Side-chain swaps in a minibinder for ArsN2

The target was the arsenic resistance N-acetyltransferase ArsN2 from Lysobacter.

Target sequence: MRLVSPVLIEQETLAFLAGSGLPVADLGANSTVRLFAARRGNVIDGVVGLELDGPHVLLRSLAVSAELRGSGLGVALVGFAERAAAESGAVGLYLLTTTAADFFRRLDFVDLDRTQAPPAIAATQEFASLCPASSAFLYKRLGP

Starting minibinder sequence: MKSFAELLKSLMAPLSDEDYKEVKKDTKRQIKRSPGNNKQERKEIKETIKAFKEVDEEREKKKQ

Structure prediction before any mutation:
Amino acid sequence: MRLVSPVLIEQETLAFLAGSGLPVADLGANSTVRLFAARRGNVIDGVVGLELDGPHVLLRSLAVSAELRGSGLGVALVGFAERAAAESGAVGLYLLTTTAADFFRRLDFVDLDRTQAPPAIAATQEFASLCPASSAFLYKRLGP
Amino acid sequence: MKSFAELLKSLMAPLSDEDYKEVKKDTKRQIKRSPGNNKQERKEIKETIKAFKEVDEEREKKKQ
């Protein structure tokens, strides 16, 4: 298992996410977002984020450096995110994606109608404004 | 529901001593680079320091 550890919302991490084409505008102001990274020394290889606000957790900010795509790091980061969300007491893990829906479906996430989003998920910046309406909305049940 | 500090503690507890040392080293470097200019950044730093302090204490108890 790749070592994944907490990372601060700071300039290098934000640059990695922005360079991967992901929204970063709300991260510095959002007290519920926590970021985790796989690193090699000072080099960020991948990032995953969680909005930890109650039993329904949003997965966001998943990115893997271009040189490591297809290496299994994305799967490892999602596995970490699932474990972290479950350890926090979450019962469900949610995400929005425009380009990676099939990747998440292979990891047993299922499509969910946006009208079924829990209130805490519907209130996030990702859901309300940052992601296009055309994004897939996916869900995975956690825990027993 | 766990606080973020409690969550970090549970995520770091199973790490080998070597992996934990590497995570601490990286985290200290990030904190030194952070200017602490806004409230959310300072809060994140406080929560992170708290979590590592608690994990350090628990790992020391296991050695005894």

However reasonable they may seem, all structures and binding effects described here were computed, not measured.

The first design combined p.Met1Leu, p.Gln40Asn and p.Lys43Gln, and computed binding went up. Binder Leu1 still lay against target Gly54, Pro55 and Gly89, though no longer Ser88. Where Gln40 had simply rested on target Gly28 and Ala29, the shorter Asn40 hydrogen-bonded to their backbone, while Gln43 removed a positive charge near target Arg34. Both the hydrogen bonding and the relief of repulsion may have helped, but neither was isolated. All three swaps entered the working design, the best so far and the basis for the next comparison.

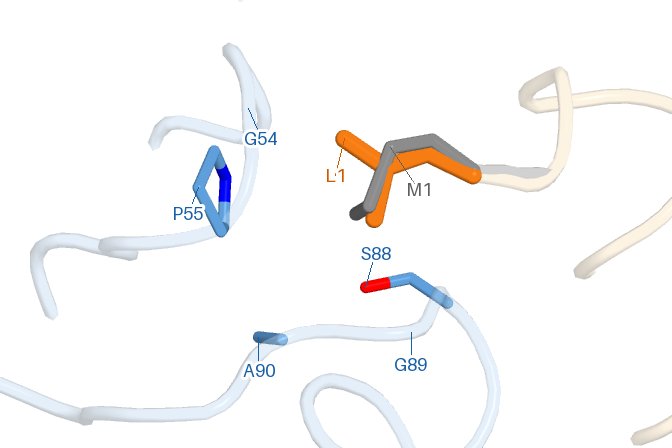
Binder p.Met1Leu is shown with the old side chain gray, the new one orange, and target Gly54, Pro55, Ser88, Gly89 and Ala90 blue. In every panel, a dashed line is a polar contact in that particular model; some don't hold up in repeat predictions, and the text doesn't count them.

With p.Leu1Val, the modelled interface deteriorated. Valine reached target Gly54 but not Pro55 or Gly89, suggesting that it was too short to span these loops. Leucine stayed.

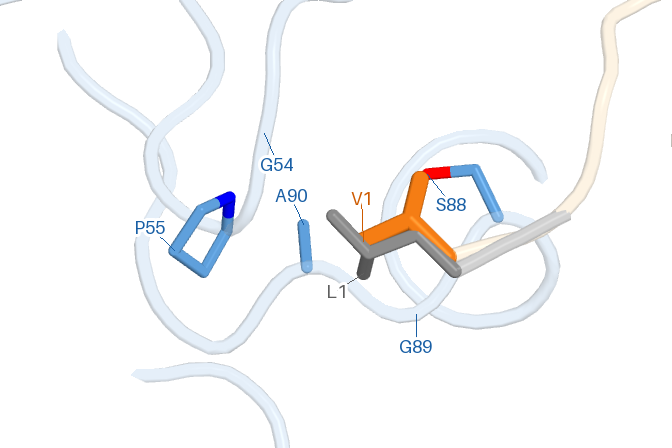
Binder p.Leu1Val is shown near target Gly54, Pro55 and Gly89.

The swap p.Phe4Tyr was predicted to be helpful and was kept. Either ring, in the binder's first helix, lay against target Arg34, whose flat, charged end suits an aromatic partner. The added hydroxyl made no lasting hydrogen bond to the target, so the benefit may have been indirect: binder Ser10 gained a hydrogen bond to target Glu87 and binder Arg33 a salt bridge to target Glu10, although other contacts were lost.

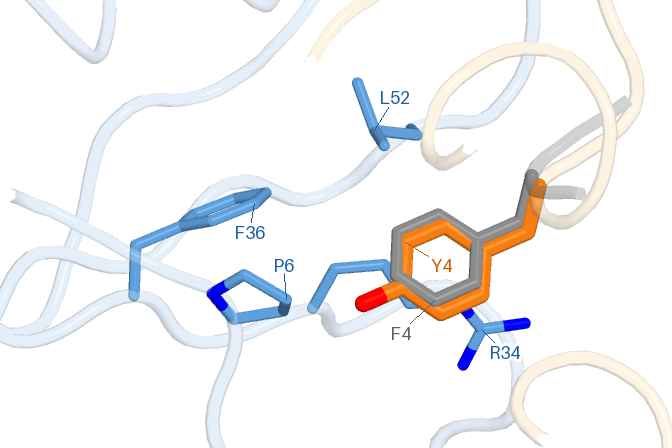
Binder p.Phe4Tyr is shown among target Pro6, Arg34, Phe36 and Leu52.

Computed binding hardly changed with p.Lys61Arg. Neither side chain at this position in the third helix engaged the target, and the swap was left out.

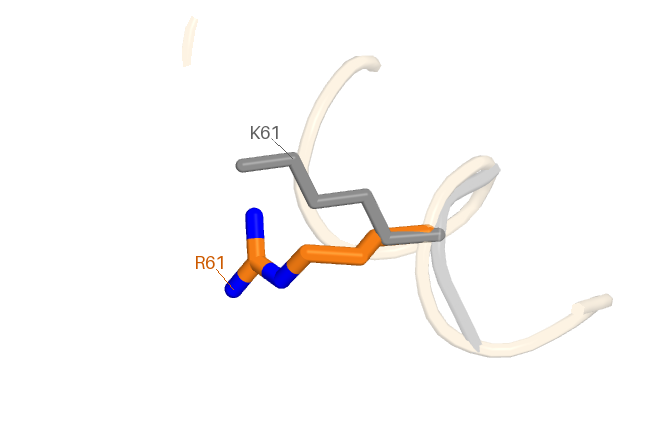
Binder p.Lys61Arg is shown with no target residue close enough to draw.

A design carrying p.Tyr4Phe, p.Gly36Ala and p.Asn38Ser scored far below the working design and was discarded. Binder Phe4 still met target Arg34. In the binder's loop, position 36 stayed off the target and position 38 still only grazed target Gly28. Elsewhere, binder Leu1 lost target Pro55 and binder Arg33 lost its salt bridge to target Glu10. Undoing the tyrosine probably contributed, but the loop swaps could have shared the blame.

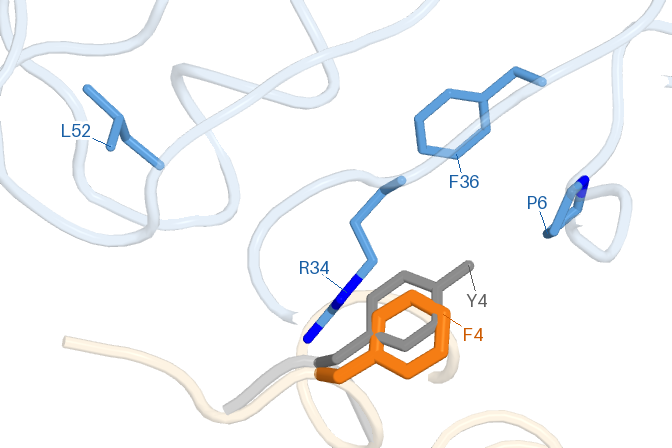
Binder p.Tyr4Phe is shown with target Pro6, Arg34, Phe36 and Leu52.

Together, p.Leu7His, p.Leu11Met and p.Ile45Val sent computed binding sharply down. The binder could no longer be placed reliably, leaving only the old contacts as clues. Binder Leu7 had covered target Glu87 and Ser88, Leu11 had nestled against target Phe36, Phe80 and Ala84, and Ile45 had met target Leu8. A polar histidine, a more flexible methionine or a smaller valine could each have loosened this packing. None was kept.

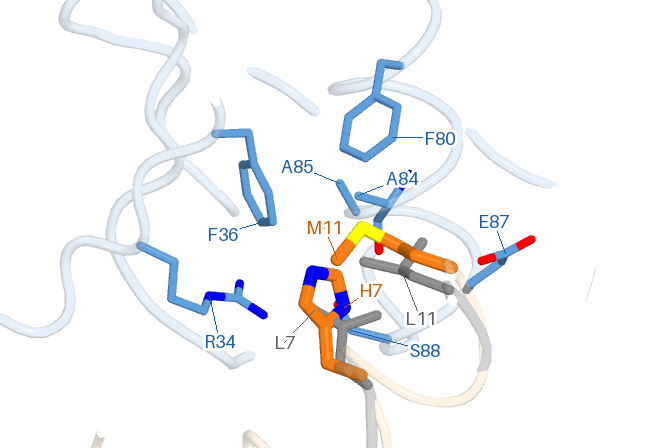
Binder p.Leu7His and p.Leu11Met are shown near target Phe36, Phe80, Ala84, Glu87 and Ser88.

The combination of p.Leu7Arg, p.Leu15Asn and p.Glu44Lys was predicted to be very harmful, again yielding no trustworthy arrangement of the complex. It put a charge in place of binder Leu7, made a loop residue at the edge of target Leu3 polar, and reversed the charge of binder Glu44, which had rested on target Leu8. Losing Leu7 was common to this design and the previous one, making it a suspect, though an unproven one. The working design stood.

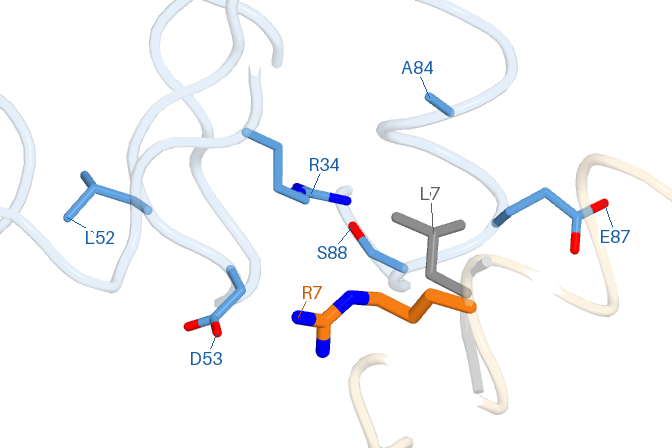
Binder p.Leu7Arg is shown near target Arg34, Ala84, Glu87 and Ser88.

With p.Met12Phe, computed binding went down. Methionine, in the first helix, had made no lasting contact, whereas the ring reached target Pro6. Binder Gln30 also gained hydrogen bonds to target Glu10 and Thr13, but binder Ser10 let go of target Glu87. These contacts did not clearly explain the decline, and the swap was dropped.

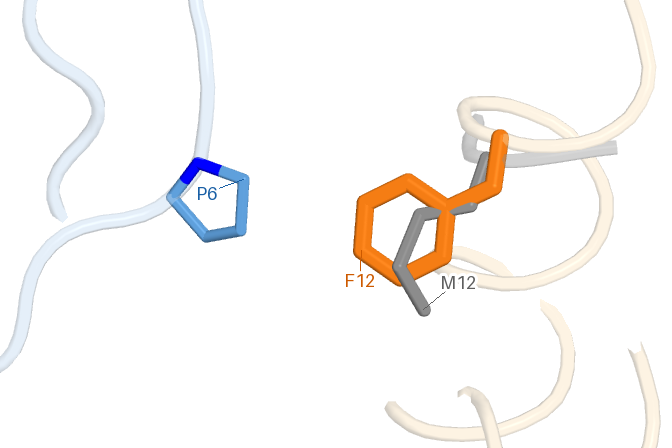
Binder p.Met12Phe is shown beside target Pro6.

After p.Tyr4Ile, the modelled interface deteriorated greatly. Isoleucine merely brushed target Ser31 and Arg34, while binder Leu1 lost target Pro55 and binder Ser10 lost target Glu87. A compact, branched side chain apparently could not replace a broad ring against the arginine, so tyrosine remained.

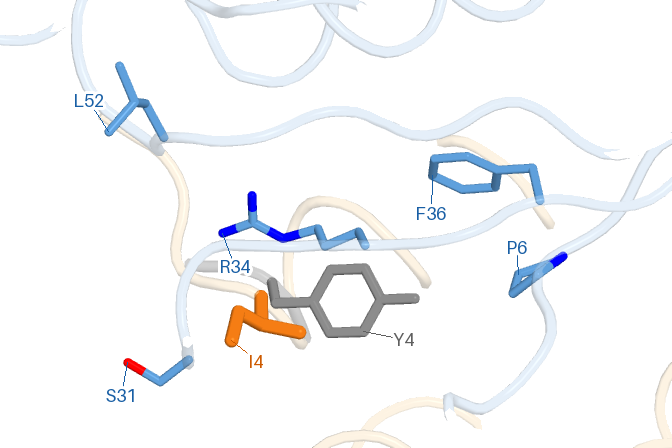
Binder p.Tyr4Ile is shown with target Pro6, Ser31, Arg34, Phe36 and Leu52.

The design pairing p.Leu1Phe with p.Glu47Arg scored below the working design. Binder Phe1 touched the same target residues as leucine. In the third helix, Glu47 had formed a salt bridge with target Arg34; Arg47 hydrogen-bonded to the backbone of target Ser31 but set a positive charge beside Arg34. Repulsion seemed the likelier cause, although the swaps were not separated. Both were set aside.

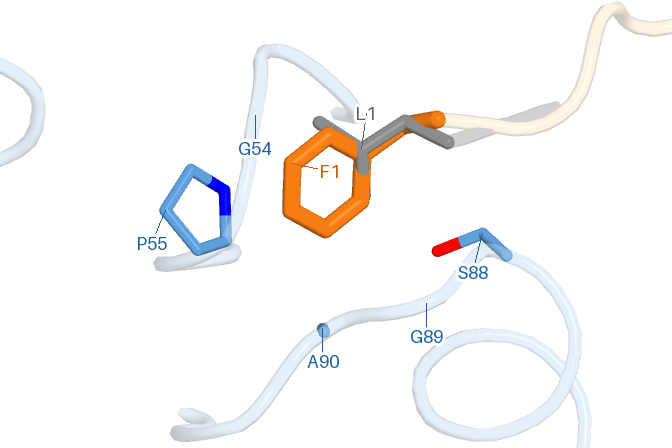
Binder p.Leu1Phe is shown near target Gly54, Pro55 and Gly89.

When p.Thr48Ile and p.Lys53Arg were made together, the modelled interface improved, and both were carried forward. Their own contacts offered little explanation: binder position 48 still only skimmed target Leu8, and position 53 stayed off the target. Elsewhere, binder Leu7 gained target Ala84, Glu22 reached target Leu3, and Asn38 hydrogen-bonded to the backbone of target Gly28, while Ser10 and Leu11 lost target Glu87 and Phe80, respectively. These third-helix swaps may have subtly reseated the binder.

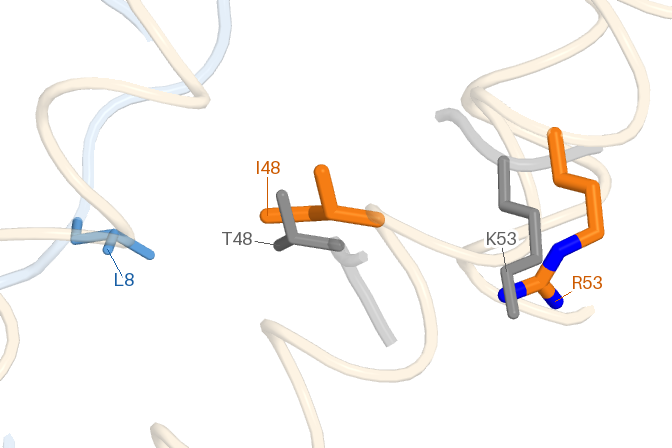
Binder p.Thr48Ile and p.Lys53Arg are shown with target Leu8.

On its own, p.Gly36Ala was predicted to be harmless but brought no gain, and was not adopted. Neither loop residue held on to the target. This made the alanine a less likely cause of the earlier drop with p.Tyr4Phe and p.Asn38Ser, although the working design had since changed.

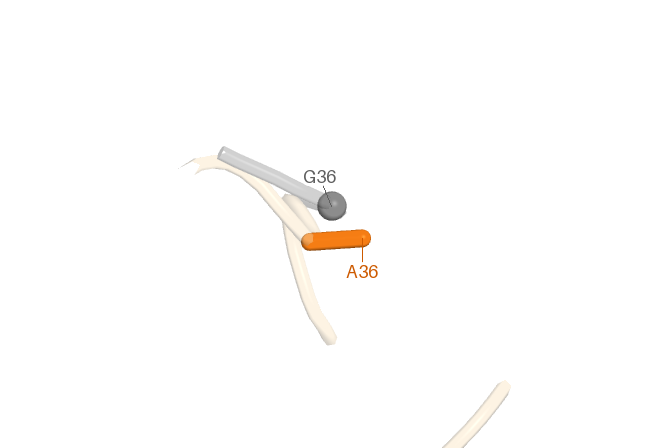
Binder p.Gly36Ala is shown with no target residue within drawing range.

With p.Thr27Val and p.Pro35Lys, computed binding went up. In the binder's second helix, Thr27 had only grazed target Pro6, whereas Val27 settled against it. Valine has much the same shape as threonine, with a methyl in place of the hydroxyl, which plausibly suited proline's nonpolar ring. Binder position 35 had no lasting contact before or after, but removing its proline might have altered the loop. Both swaps joined the working design.

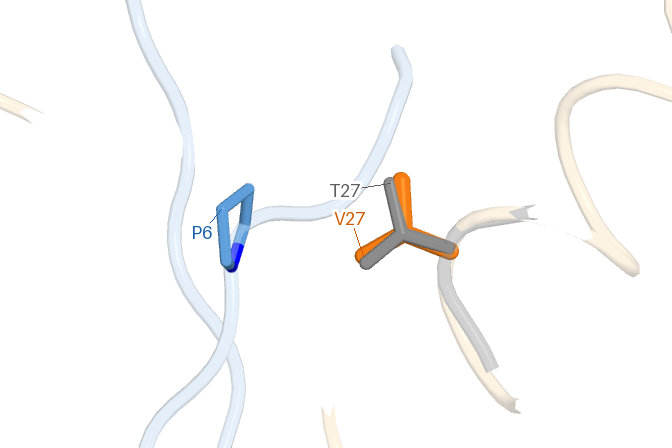
Binder p.Thr27Val is shown beside target Pro6.

The swaps p.Lys2Asp, p.Ile31Ala and p.Glu44Asn were jointly predicted to be harmful. Binder Lys2 had formed a salt bridge with target Glu87 and hydrogen bonds to the backbone of Glu87 and Ser88. Asp2 kept none of these, and neighbouring Leu1 also came away, as if repulsion from Glu87 had lifted the end of the chain. Binder position 31 stayed marginal to target Leu8, while Asn44 traded packing against target Leu8 and Arg34 for hydrogen bonds to Arg34 and the Val33 backbone. All three were discarded.

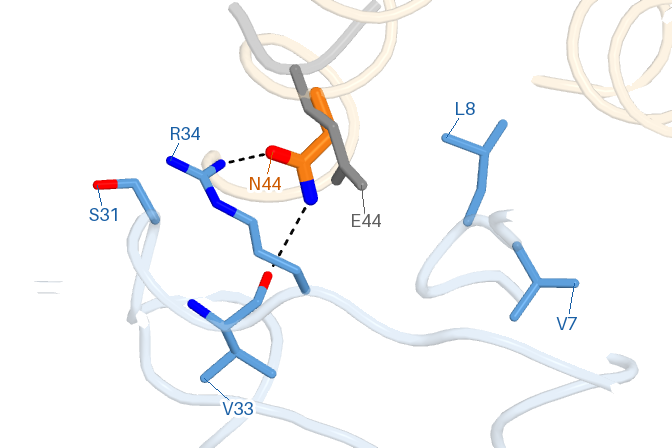
Binder p.Glu44Asn is shown among target Val7, Leu8, Ser31, Val33 and Arg34.

A design with p.Lys46Arg and p.Lys62Arg scored about level with the working design. Both swaps preserved the charge at third-helix positions that did not engage the target, and neither was retained.

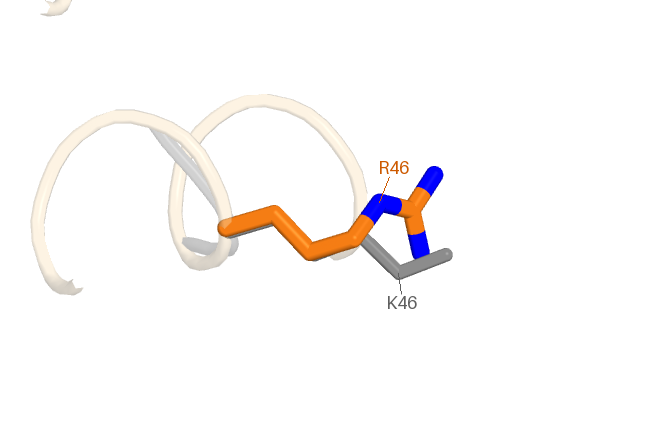
Binder p.Lys46Arg is shown with no target residue near enough to include.

Combining p.Met12Phe with p.Gly36Ala left computed binding essentially unchanged. Binder Phe12 again reached target Pro6, and Ala36 found no partner. The earlier penalty for phenylalanine did not recur, perhaps because the bond from binder Ser10 to target Glu87 was already gone. The pair was not kept.

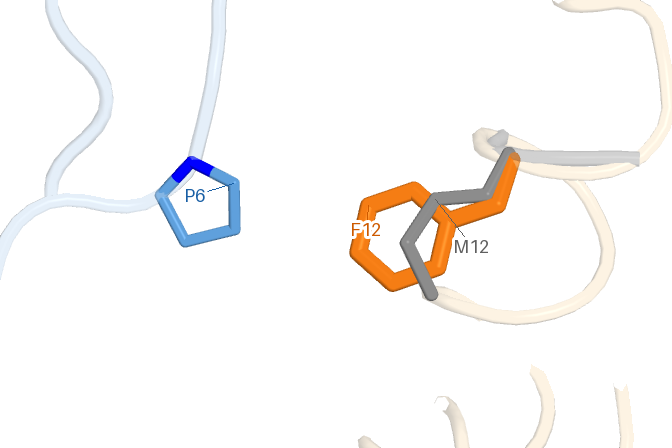
Binder p.Met12Phe is shown next to target Pro6.

With p.Met12Phe and p.Lys28Met, the modelled interface neither improved nor deteriorated appreciably. Binder Phe12 met target Pro6, binder Tyr4 picked up target Leu52, and position 28 in the second helix remained unengaged. The extra contact brought no evident benefit, so the working design stood.

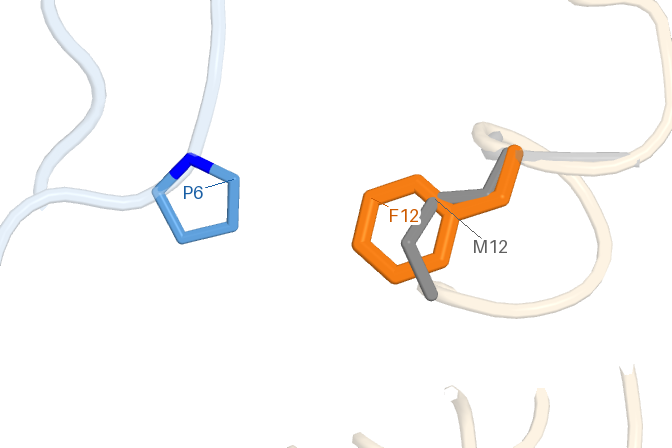
Binder p.Met12Phe is shown with target Pro6.

The set p.Arg29Asp, p.Glu41Leu and p.Lys61Arg was predicted to be roughly neutral and was not adopted. Binder Leu41 lay against target Leu8 and Glu10, where glutamate had only skimmed Leu8 and Ile9. However, binder position 29 lost its hydrogen bond to target Asn42, and binder Arg33 and Asn38 lost their links to target Glu10 and Gly28. Position 61 stayed clear of the target. Gains and losses may have cancelled.

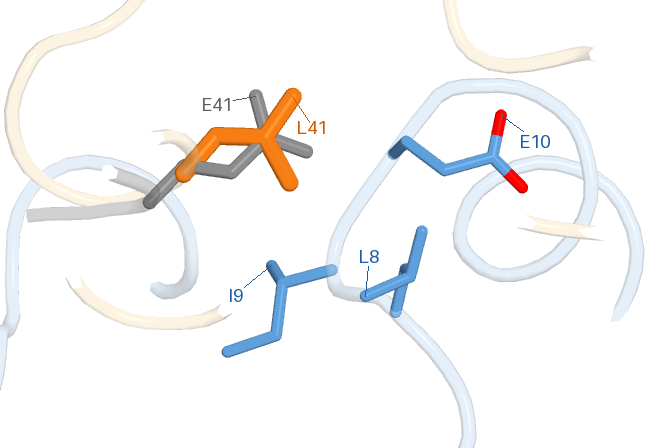
Binder p.Glu41Leu is shown near target Leu8, Ile9 and Glu10.

The best design overall carried p.Met1Leu, p.Phe4Tyr, p.Thr27Val, p.Pro35Lys, p.Gln40Asn, p.Lys43Gln, p.Thr48Ile and p.Lys53Arg. It scored far above the starting design, with a confidently predicted interface.

Final sequence: LKSYAELLKSLMAPLSDEDYKEVKKDVKRQIKRSKGNNKNERQEIKEIIKAFREVDEEREKKKQ

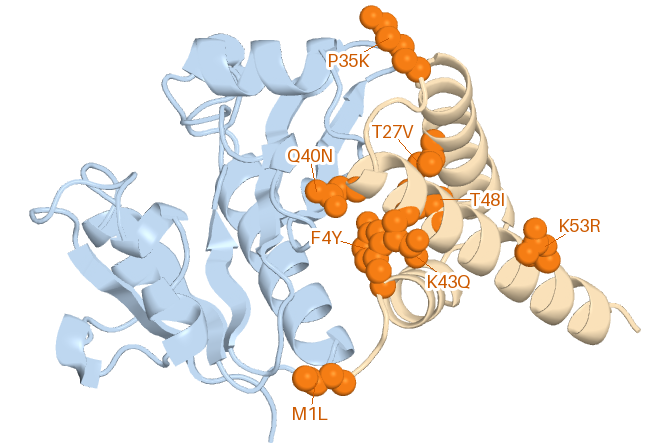
The whole final complex is shown with the target pale blue, the binder pale orange, and side chains that differ from the start as orange spheres.

Near the start of the binder, the predictions favored leucine over valine at position 1 for target Gly54, Pro55 and Gly89, and an aromatic ring at position 4 for target Arg34, with tyrosine ahead of phenylalanine and far ahead of isoleucine. These preferences came from single swaps and were the clearest. Combined swaps pointed to keeping a positive Lys2 beside target Glu87, and nonpolar Leu7 and Leu11 against the target helix around Ala84.

Further along, the favored design placed nonpolar Val23, Val27 and Ile45 along the target stretch from Leu3 to Leu8. It offered the amides of Gln30, Asn38 and Asn40 to exposed target backbone at Pro6, Leu8, Gly28 and Ala29, and paired binder Asp26 with target Arg39 and binder Arg33 with target Glu10 and Glu12, though most of these positions were never varied alone. The predictions disfavored designs with a negative charge at binder position 2, a polar or charged residue at 7, or a positive charge at 43, 44 or 47 near target Arg34, and they did not reward extra bulk at position 12 merely for touching the target.